A small helical binder for the periplasmic heavy metal sensor faced a chemically mixed surface. The site combined helices and glycine-rich loops, with acidic and basic side chains lying among histidines and exposed nonpolar groups. Covering such a surface strips water from polar atoms, and a partner has to repay that cost.

Target sequence: MKKLLPVLAVLLSPTFAAAEGEHVHSSPYAGQEQSLSADDIAALETGAGLGLAKAAELNGMPGPSHVLTMKTELHLNGEQEDRTRNIFQRMRREAIAEGKRLVAGEQALESAFRERSINHGGLREHLRRIEASRAKLRYIHLAAHLAMLHVLSVGQIDRYNELRGYSR

Starting binder, 87 residues: SMSPADQARALILAFVAGRISREEAKAGLARLVEEGHGVEVFTLLEAYQEILAREGTPRAERARIGLEEIANELFTPREMIIYRNWV

Co-folded model of the target and the binder:
């Protein structure tokens, strides 16, 4: 085995991916026309969470989407349901807007490279704007989880974590 | 005026109670997924699997397995990851 290619280098080799003969795009970047995939663009522009709130979710802090779906199982009263819906709708509206800004920022950076109009100062400014958008998008999702802590009882949060399989 | 979540819940509970078959429940849930309600269907399928697992009777375990089979037939692994992380 070790005489023997480094296993990682073999797994990353175009020849390994091309072993099936018909996969001319063996490089991870072969055939890509832009840095964001179509799936990434669609997810960002529709406000999908994309795991941005995992730090909260996996540590027992429910998000509004699943809470609304499980309102019966969690015994939400009408006020709790209304507050959860408002948190969800605000989060989704803000996430869609910021997701579009992030996509536009990434596309602008790529265009500047394609057109050879970028210098070190422009690069820093593009990256500053992109990372500010990315941080704000994470904040939007995480803040919705924090807001849910003011809506749900401790017992409802415990039940949520049971039903989501996070606690036994 | 039943919401998609309410419709999914009704199908799941009817299956668990033995009032409809697994295939009848799957067909109704599939229709909701085709209508764009996959996150609600998947979320409730997972929640009721946990409810049944915690009940622990042989009947509950058979129902839990039935719901697991429906979920595996309706959703790809990628869809499950997306919906599980839906916020």
């Amino acid at each position: 085995m070790k005489k023997l290619l480094p296993v990682l280098a073999v797994l990353l080799s175009p020849t390994f991916a091309a072993a099936e003969g018909e996969h001319v795009h063996s490089s991870p970047y072969a055939g890509q026309e832009q840095s964001l995939s179509a799936d990434d663009i669609a997810a960002l522009e529709t406000g999908a969470g994309l795991g941005l709130a995992k730090a909260a979710e996996l540590n027992g802090m429910p998000g509004p989407s699943h809470v609304l779906t499980m309102k019966t199982e969690l015994h939400l009263n009408g006020e709790q349901e209304d507050r959860t819906r408002n948190i969800f709708q605000r989060m989704r509206r803000e996430a869609i807007a910021e997701g579009k800004r992030l996509v536009a920022g990434e596309q602008a950076l790529e265009s500047a490279f394609r057109e050879r109009s970028i210098n070190h100062g422009g690069l820093r400014e593009h990256l500053r704007r992109i990372e500010a958008s990315r941080a704000k998008l994470r904040y939007i999702h995480l803040a919705a989880h924090l807001a849910m802590l003011h809506v749900l009882s401790v017992g409802q949060i415990d039940r949520y974590n049971e039903l989501r399989g996070y606690s036994r | 005026s039943m919401s998609p979540a309410d419709q999914a819940r009704a199908l799941i509970l009817a299956f668990v109670a033995g009032r409809i078959s697994r295939e009848e429940a799957k067909a109704g849930l599939a229709r909701l997924v085709e209508e764009g309600h996959g996150v609600e269907v998947f979320t409730l399928l997972e929640a009721y699997q946990e409810i049944l697992a915690r009940e622990g009777t042989p009947r509950a375990e058979r129902a839990r397995i039935g719901l697991e089979e429906i979920a595996n037939e309706l959703f790809t692994p990628r869809e499950m990851i997306i919906y599980r992380n839906w916020v």

All structures described here were modeled, and the effects on binding are estimates that have not been tested by experiment.

In the starting model, helices 1 and 3 of the binder lay against the target helix running through His66, Thr69 and Glu73. Helix 3 continued toward target Glu162 and Leu163, and the binder's C-terminal tail reached target His141 and His145. Each mutant was made from, and compared with, the best sequence up to that point, called the working design.

Mutation of Arg9 to His, in binder helix 1, was predicted to be strongly deleterious. The arginine had formed a salt bridge with target Glu73, donated a hydrogen bond to the backbone of Thr69 and rested against Thr72. The mutant could not be placed reliably on the target. Histidine, shorter and mostly uncharged, probably could not supply the same combination of reach and charge.

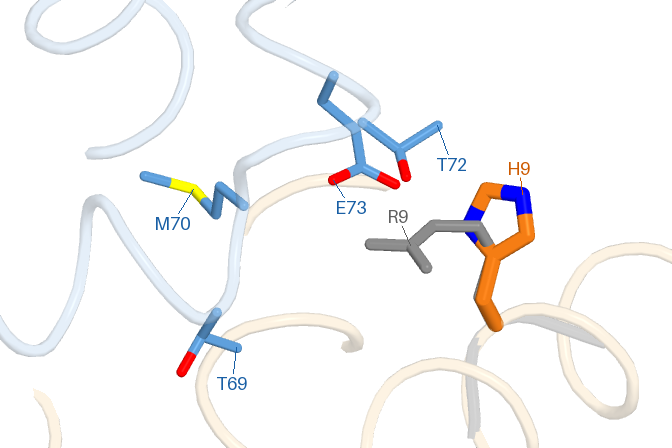
Arg9 to His, overlaid on the earlier pose, with the old side chain gray, the new one orange and target Thr69, Thr72 and Glu73 blue. These views use one predicted model apiece and draw its polar contacts as dashes; the text follows the consensus of the predictions, so the two can differ.

Changing Arg54 to Tyr in helix 3 was predicted to be deleterious. Both side chains lay against target Glu162, so the contacts alone did not explain the difference, although removing a positive charge beside a carboxylate was a plausible cause.

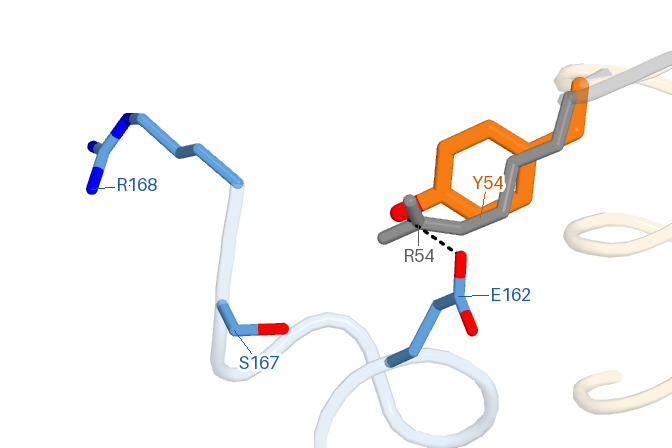
Arg54 to Tyr, with target Glu162, Ser167 and Arg168.

A mutant combining Asp6 to Val in helix 1 with Leu44 to Phe and Ala47 to Ile in helix 3 was predicted to be strongly deleterious. Position 6 lost a glancing contact with target Lys71, while Phe44 stayed on target Thr69. Ile47 pressed against target Met70, Glu73 and Leu163, where alanine had made only light contact. Meanwhile, binder Glu40 and Thr43 lost their packing against target Thr69 and His66, respectively. The added bulk may have disturbed the seating of helix 3, though no single mutation could be blamed.

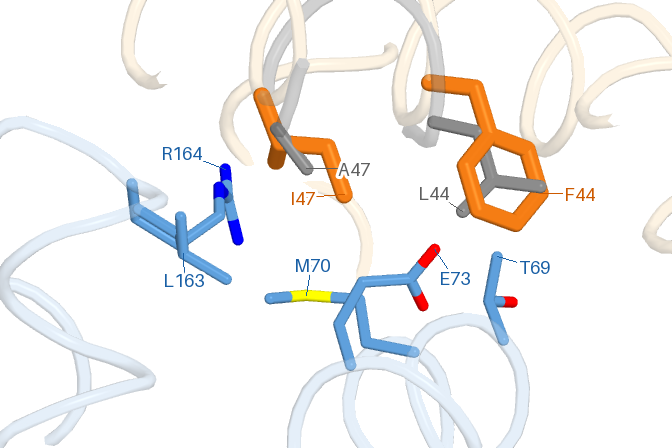
Ala47 to Ile and Leu44 to Phe, with target Thr69, Met70, Glu73 and Leu163.

Replacement of Glu50 by Asn in helix 3 was predicted to be beneficial. Asparagine kept the contact with target Leu163 and added a hydrogen bond to its backbone. An amide can donate to a backbone carbonyl whereas a carboxylate cannot, which probably underlay the gain. Nearby, binder Glu46 formed a salt bridge with target Arg164, and binder Ala47 settled against Leu163. This mutant became the working design.

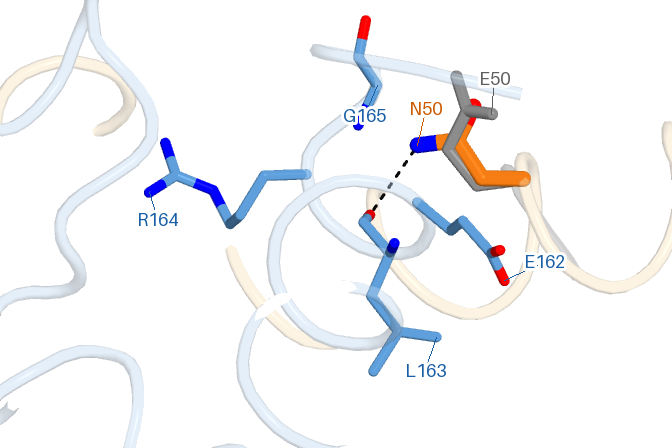
Glu50 to Asn, with target Glu162, Leu163, Arg164 and Gly165.

Thr43 to Leu, Asn50 to Gln and Arg54 to Tyr, all in helix 3, were together predicted to be strongly deleterious. Each kept some packing but gave up a polar interaction with the target: the hydrogen bond to His66, the hydrogen bond to the Leu163 backbone and the salt bridge now present with Glu162, respectively. New packing by the binder's tail evidently did not compensate. Glutamine's failure to keep the backbone bond suggested that the length of the amide side chain mattered.

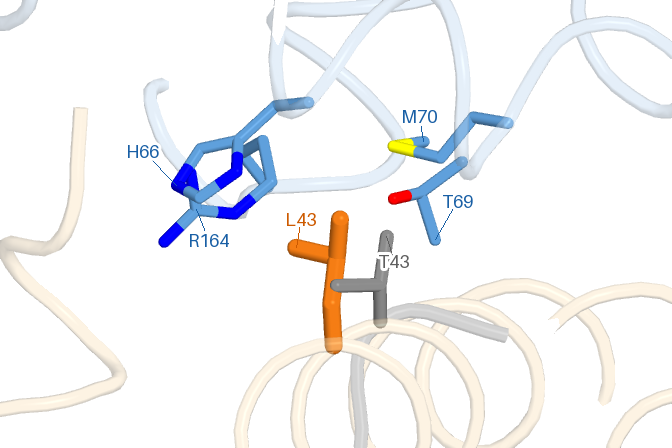
Thr43 to Leu, with target His66, Thr69, Met70 and Arg164.

For Glu40 to Ser, Tyr48 to Lys and Arg54 to Tyr, also in helix 3, the predicted effect was strongly deleterious, and no dependable binding arrangement emerged. The original residues had touched target Thr69, hydrogen-bonded to Glu73 and paired with Glu162, respectively. Tyr54 had been unfavorable alone, but the shares of the other mutations remained unknown.

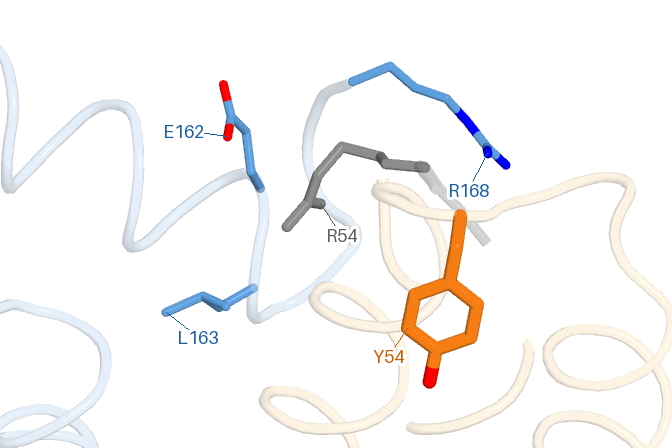
Arg54 to Tyr, overlaid on the earlier pose, with target Glu162, Leu163 and Arg168.

Arg84 to Asn in helix 5, paired with Val87 to Asn at the C terminus, was predicted to be beneficial. Position 84 kept its backbone hydrogen bond to target Arg164 and added a side-chain bond. Val87 had rested on target Met91 in the working design, and Asn87 preserved that contact while hydrogen-bonding to target His141 and His145. A polar terminal residue seemed to suit these imidazoles, to which a valine side chain can offer no hydrogen bond. Both mutations were carried forward.

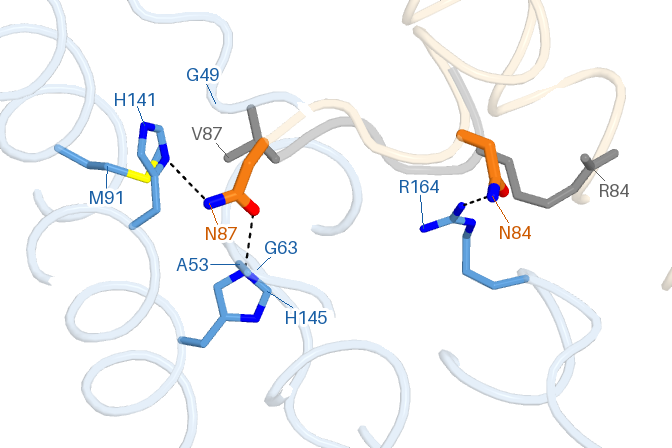
Val87 to Asn and Arg84 to Asn, with target Met91, His141, His145 and Arg164.

The combination of Val39 to Met in helix 3, Arg78 to Trp in helix 5 and Asn87 to His was predicted to be deleterious. Met39 only grazed the target, and Trp78 replaced a like-charge approach to target Lys2 with packing. His87 kept a hydrogen bond to target His145 and gained bonds to the backbones of Gly49 and Ser65, but lost the one to His141. These mixed changes did not clearly account for the result.

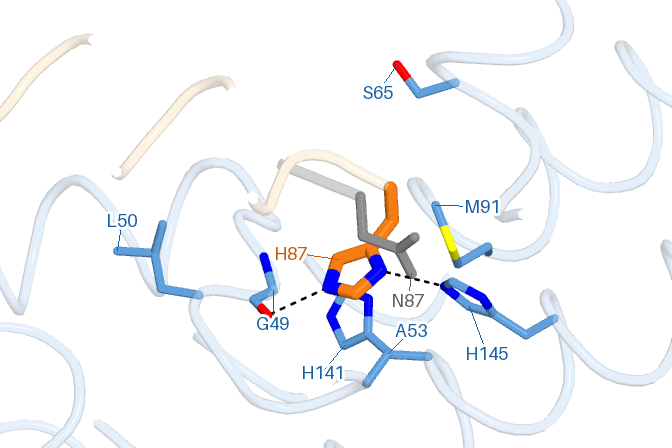
Asn87 to His, with target Gly49, Ser65, His141 and His145.

Ile81 to Glu with Asn84 to Arg, both in helix 5, was predicted to be neutral. Position 81 exchanged nonpolar contact with target Leu5 for a salt bridge to target Lys54, and position 84 lost its side-chain bond to target Arg164. The binder shifted, and its Arg54 no longer packed against target Arg168. Gains and losses may have canceled, and the working design was retained.

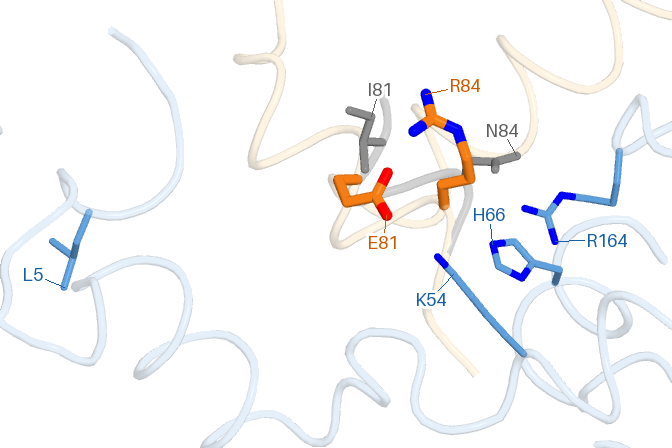
Asn84 to Arg and Ile81 to Glu, with target Leu5, Lys54 and Arg164.

Glu40 to Phe and Arg54 to Leu in helix 3, together with Asn85 to Met in helix 5, were predicted to be deleterious. Phe40 remained on target Thr69, and Met85 extended its contact from target Gly51 to Leu50. Leu54, however, could keep neither the salt bridge to target Glu162 nor the hydrogen bond to the Arg168 backbone. That loss was a likely contributor, given the earlier result with tyrosine.

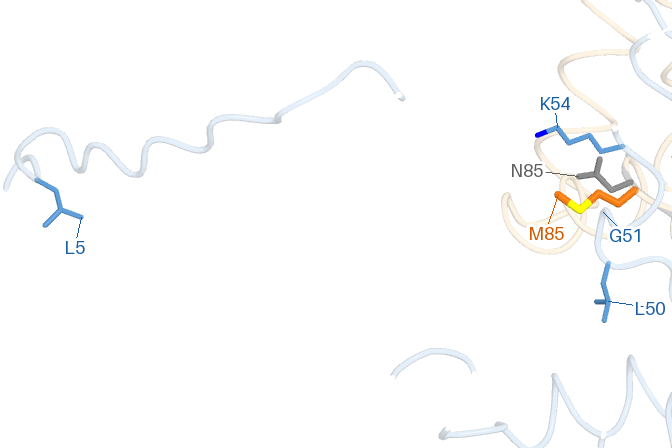
Asn85 to Met, with target Leu5, Leu50, Gly51 and Lys54.

On its own, Asn84 to Arg was predicted to be neutral and was not adopted. Arginine brought a like charge near target Arg164, but its backbone still bonded to that residue and also reached target His66. Recognition here appeared to depend on the main chain, which implied that Asn87 had supplied most of the earlier paired gain.

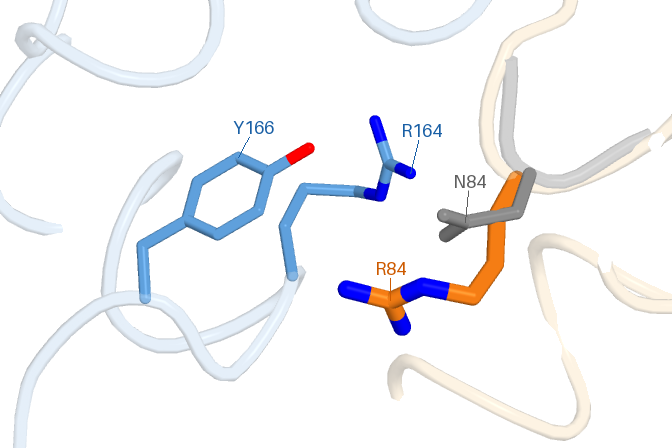
Asn84 to Arg, with target Arg164 and Tyr166.

The charge reversals Arg9 to Asp and Glu40 to Lys were jointly predicted to be strongly deleterious. Lys40 touched target Thr69 as glutamate had. Asp9 lost all of the arginine's interactions and placed a negative charge near target Glu73, making it the more likely cause.

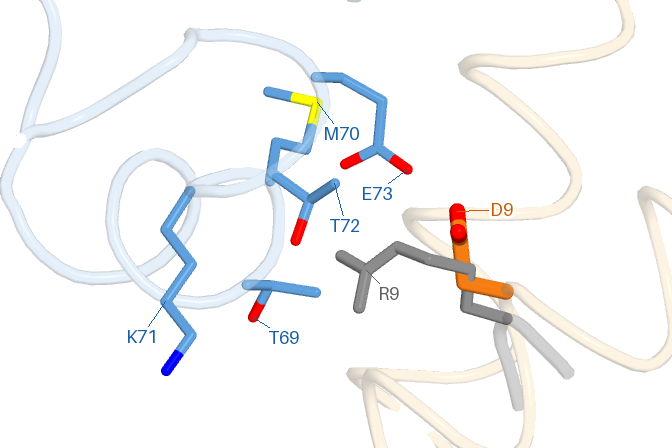
Arg9 to Asp, with target Thr69, Thr72 and Glu73.

Near the binder's N terminus, Ser3 to Glu was predicted to be neutral and was left behind. Serine had made no persistent contact, whereas glutamate formed a salt bridge with target Arg85. An ion pair made from a flexible loop may barely repay its cost in lost hydration and mobility.

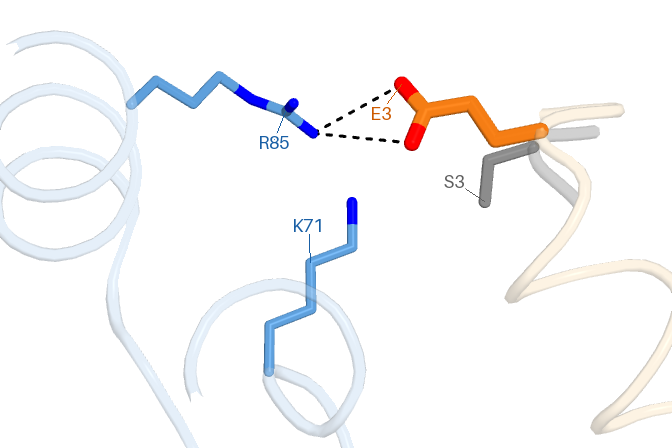
Ser3 to Glu, with target Lys71 and Arg85.

When Arg9 to Tyr was combined with Ile51 to Arg in helix 3, the predicted effect was strongly deleterious. Tyr9 touched target Thr72 and hydrogen-bonded to Glu73, but lacked the salt bridge and the bond to the Thr69 backbone. Arg51 paired with Glu73 instead, giving up isoleucine's packing against target Leu163 and approaching the like charge of target Arg159. Supplying Glu73 with a cation from elsewhere was apparently not enough.

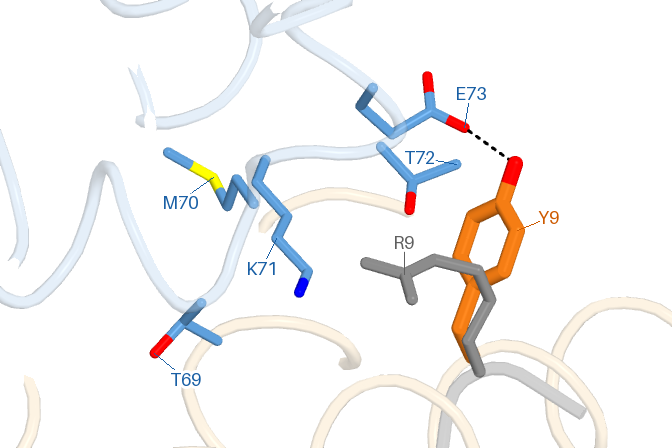
Arg9 to Tyr, with target Thr69, Thr72 and Glu73.

A mutant carrying Arg9 to Glu, with Glu46 to Leu and Arg54 to Val in helix 3, was predicted to be strongly deleterious, and its position on the target was uncertain. The replaced residues had formed salt bridges with target Glu73, Arg164 and Glu162, respectively, so much of the charge complementarity was presumably gone.

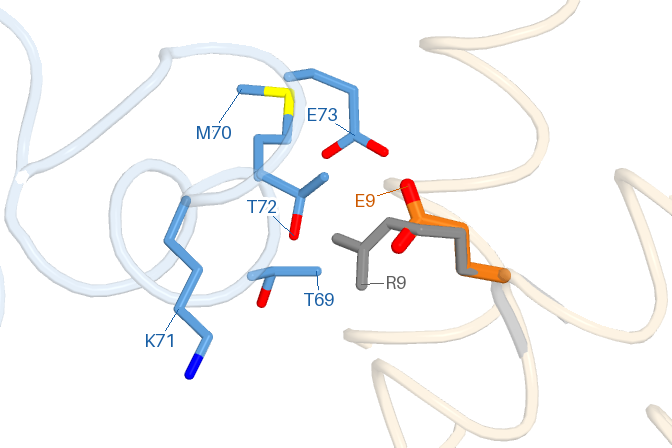
Arg9 to Glu, overlaid on the earlier pose, with target Thr69, Thr72 and Glu73.

Gly28 to Ala in helix 2, accompanied by Ile81 to Glu and Asn84 to Arg, was predicted to be neutral. Neither residue at position 28 made lasting contact with the target. Glu81 again paired with target Lys54, and Arg84 held target Arg164 through its own backbone. The working design stayed unchanged.

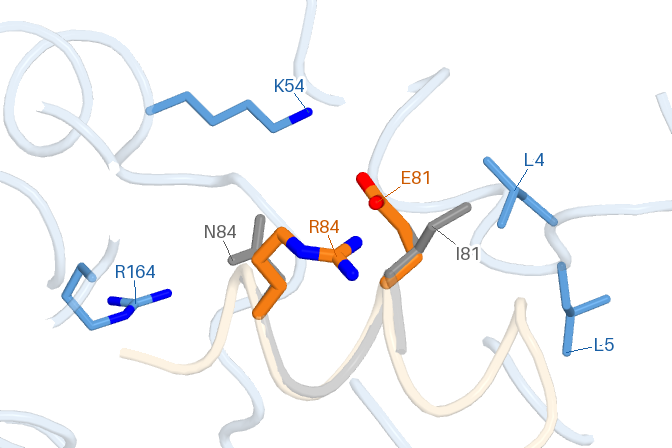
Asn84 to Arg and Ile81 to Glu, with target Leu4, Leu5, Lys54 and Arg164.

Ile81 to Glu and Asn84 to Arg, this time with Asn87 to Asp, were predicted to be beneficial. Glu81 made no stable contact, and Arg84 kept its backbone bond. Asp87 left target Met91 and nestled against the segment from Gly63 to His66. Its side chain hydrogen-bonded to the backbones of target Ser65 and His66, while its own backbone engaged His141 and His145. Binder Trp86 traded its bond to His66 for contacts along target Thr46 to Gly49.

Because the other two mutations had been neutral as a pair, the gain was attributable to Asp87 in this background. Target Ser65 and His66 lay at the start of a helix, where free backbone NH groups commonly welcome a carboxylate, a likely reason for the preference. All three mutations entered the working design.

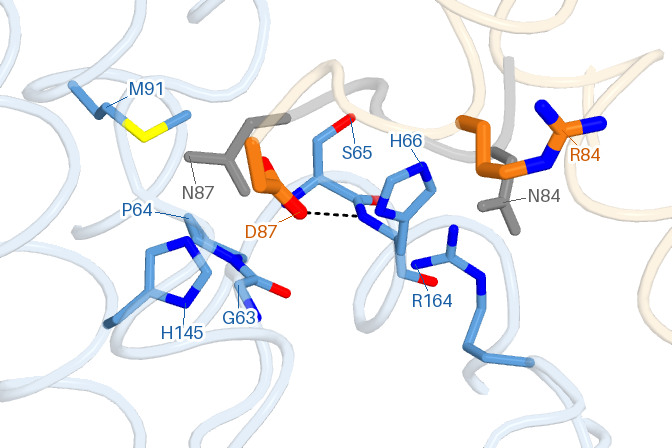
Asn87 to Asp and Asn84 to Arg, with target Gly63, Pro64, Ser65, His66, His145 and Arg164.

Phe15 to Tyr in helix 1 was predicted to be deleterious. Neither residue made sustained contact with the target, so the interface offered no explanation. The added hydroxyl may have been poorly accommodated within the binder itself.

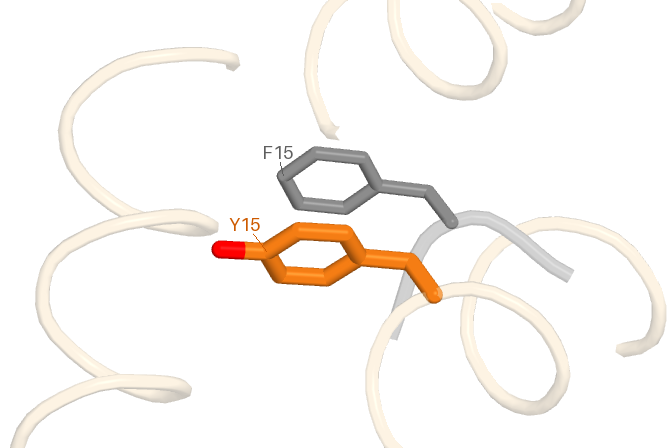
Phe15 to Tyr, with no target residue close enough to be drawn.

The best design of the series therefore carried Glu50 to Asn, Ile81 to Glu and Val87 to Asp, with position 84 back at its original arginine. It was predicted to be far better than the starting binder, and its interface was modeled with confidence.

Final sequence: SMSPADQARALILAFVAGRISREEAKAGLARLVEEGHGVEVFTLLEAYQNILAREGTPRAERARIGLEEIANELFTPREMEIYRNWD

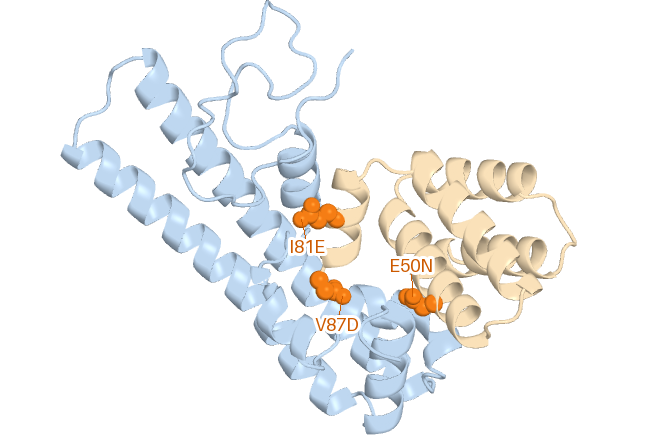
The final complex, with the target pale blue, the binder pale orange and the side chains that differ from the start as orange spheres.

Overall, the predictions favored a binder that matched the target's charges and satisfied its exposed backbone. The best-supported choices were arginine at position 9 for target Glu73 and the Thr69 backbone, arginine at 54 beside target Glu162, a short amide at 50 for the target Leu163 backbone, and a short carboxylate at 87 for the helix start at target Ser65 and His66. Along helix 3, binder Thr43, Leu44, Glu46, Ala47, Tyr48 and Ile51 completed the interface, although these were varied only in combinations. Positions 3, 28, 81 and 84 tolerated the substitutions tried.

The predictions disfavored replacing Arg9 or Arg54, adding a hydroxyl to Phe15 and, less certainly, enlarging the residues in the middle of helix 3. New salt bridges at the periphery brought no clear predicted benefit, whereas the gains came with short polar side chains that hydrogen-bonded to the target's backbone or histidines.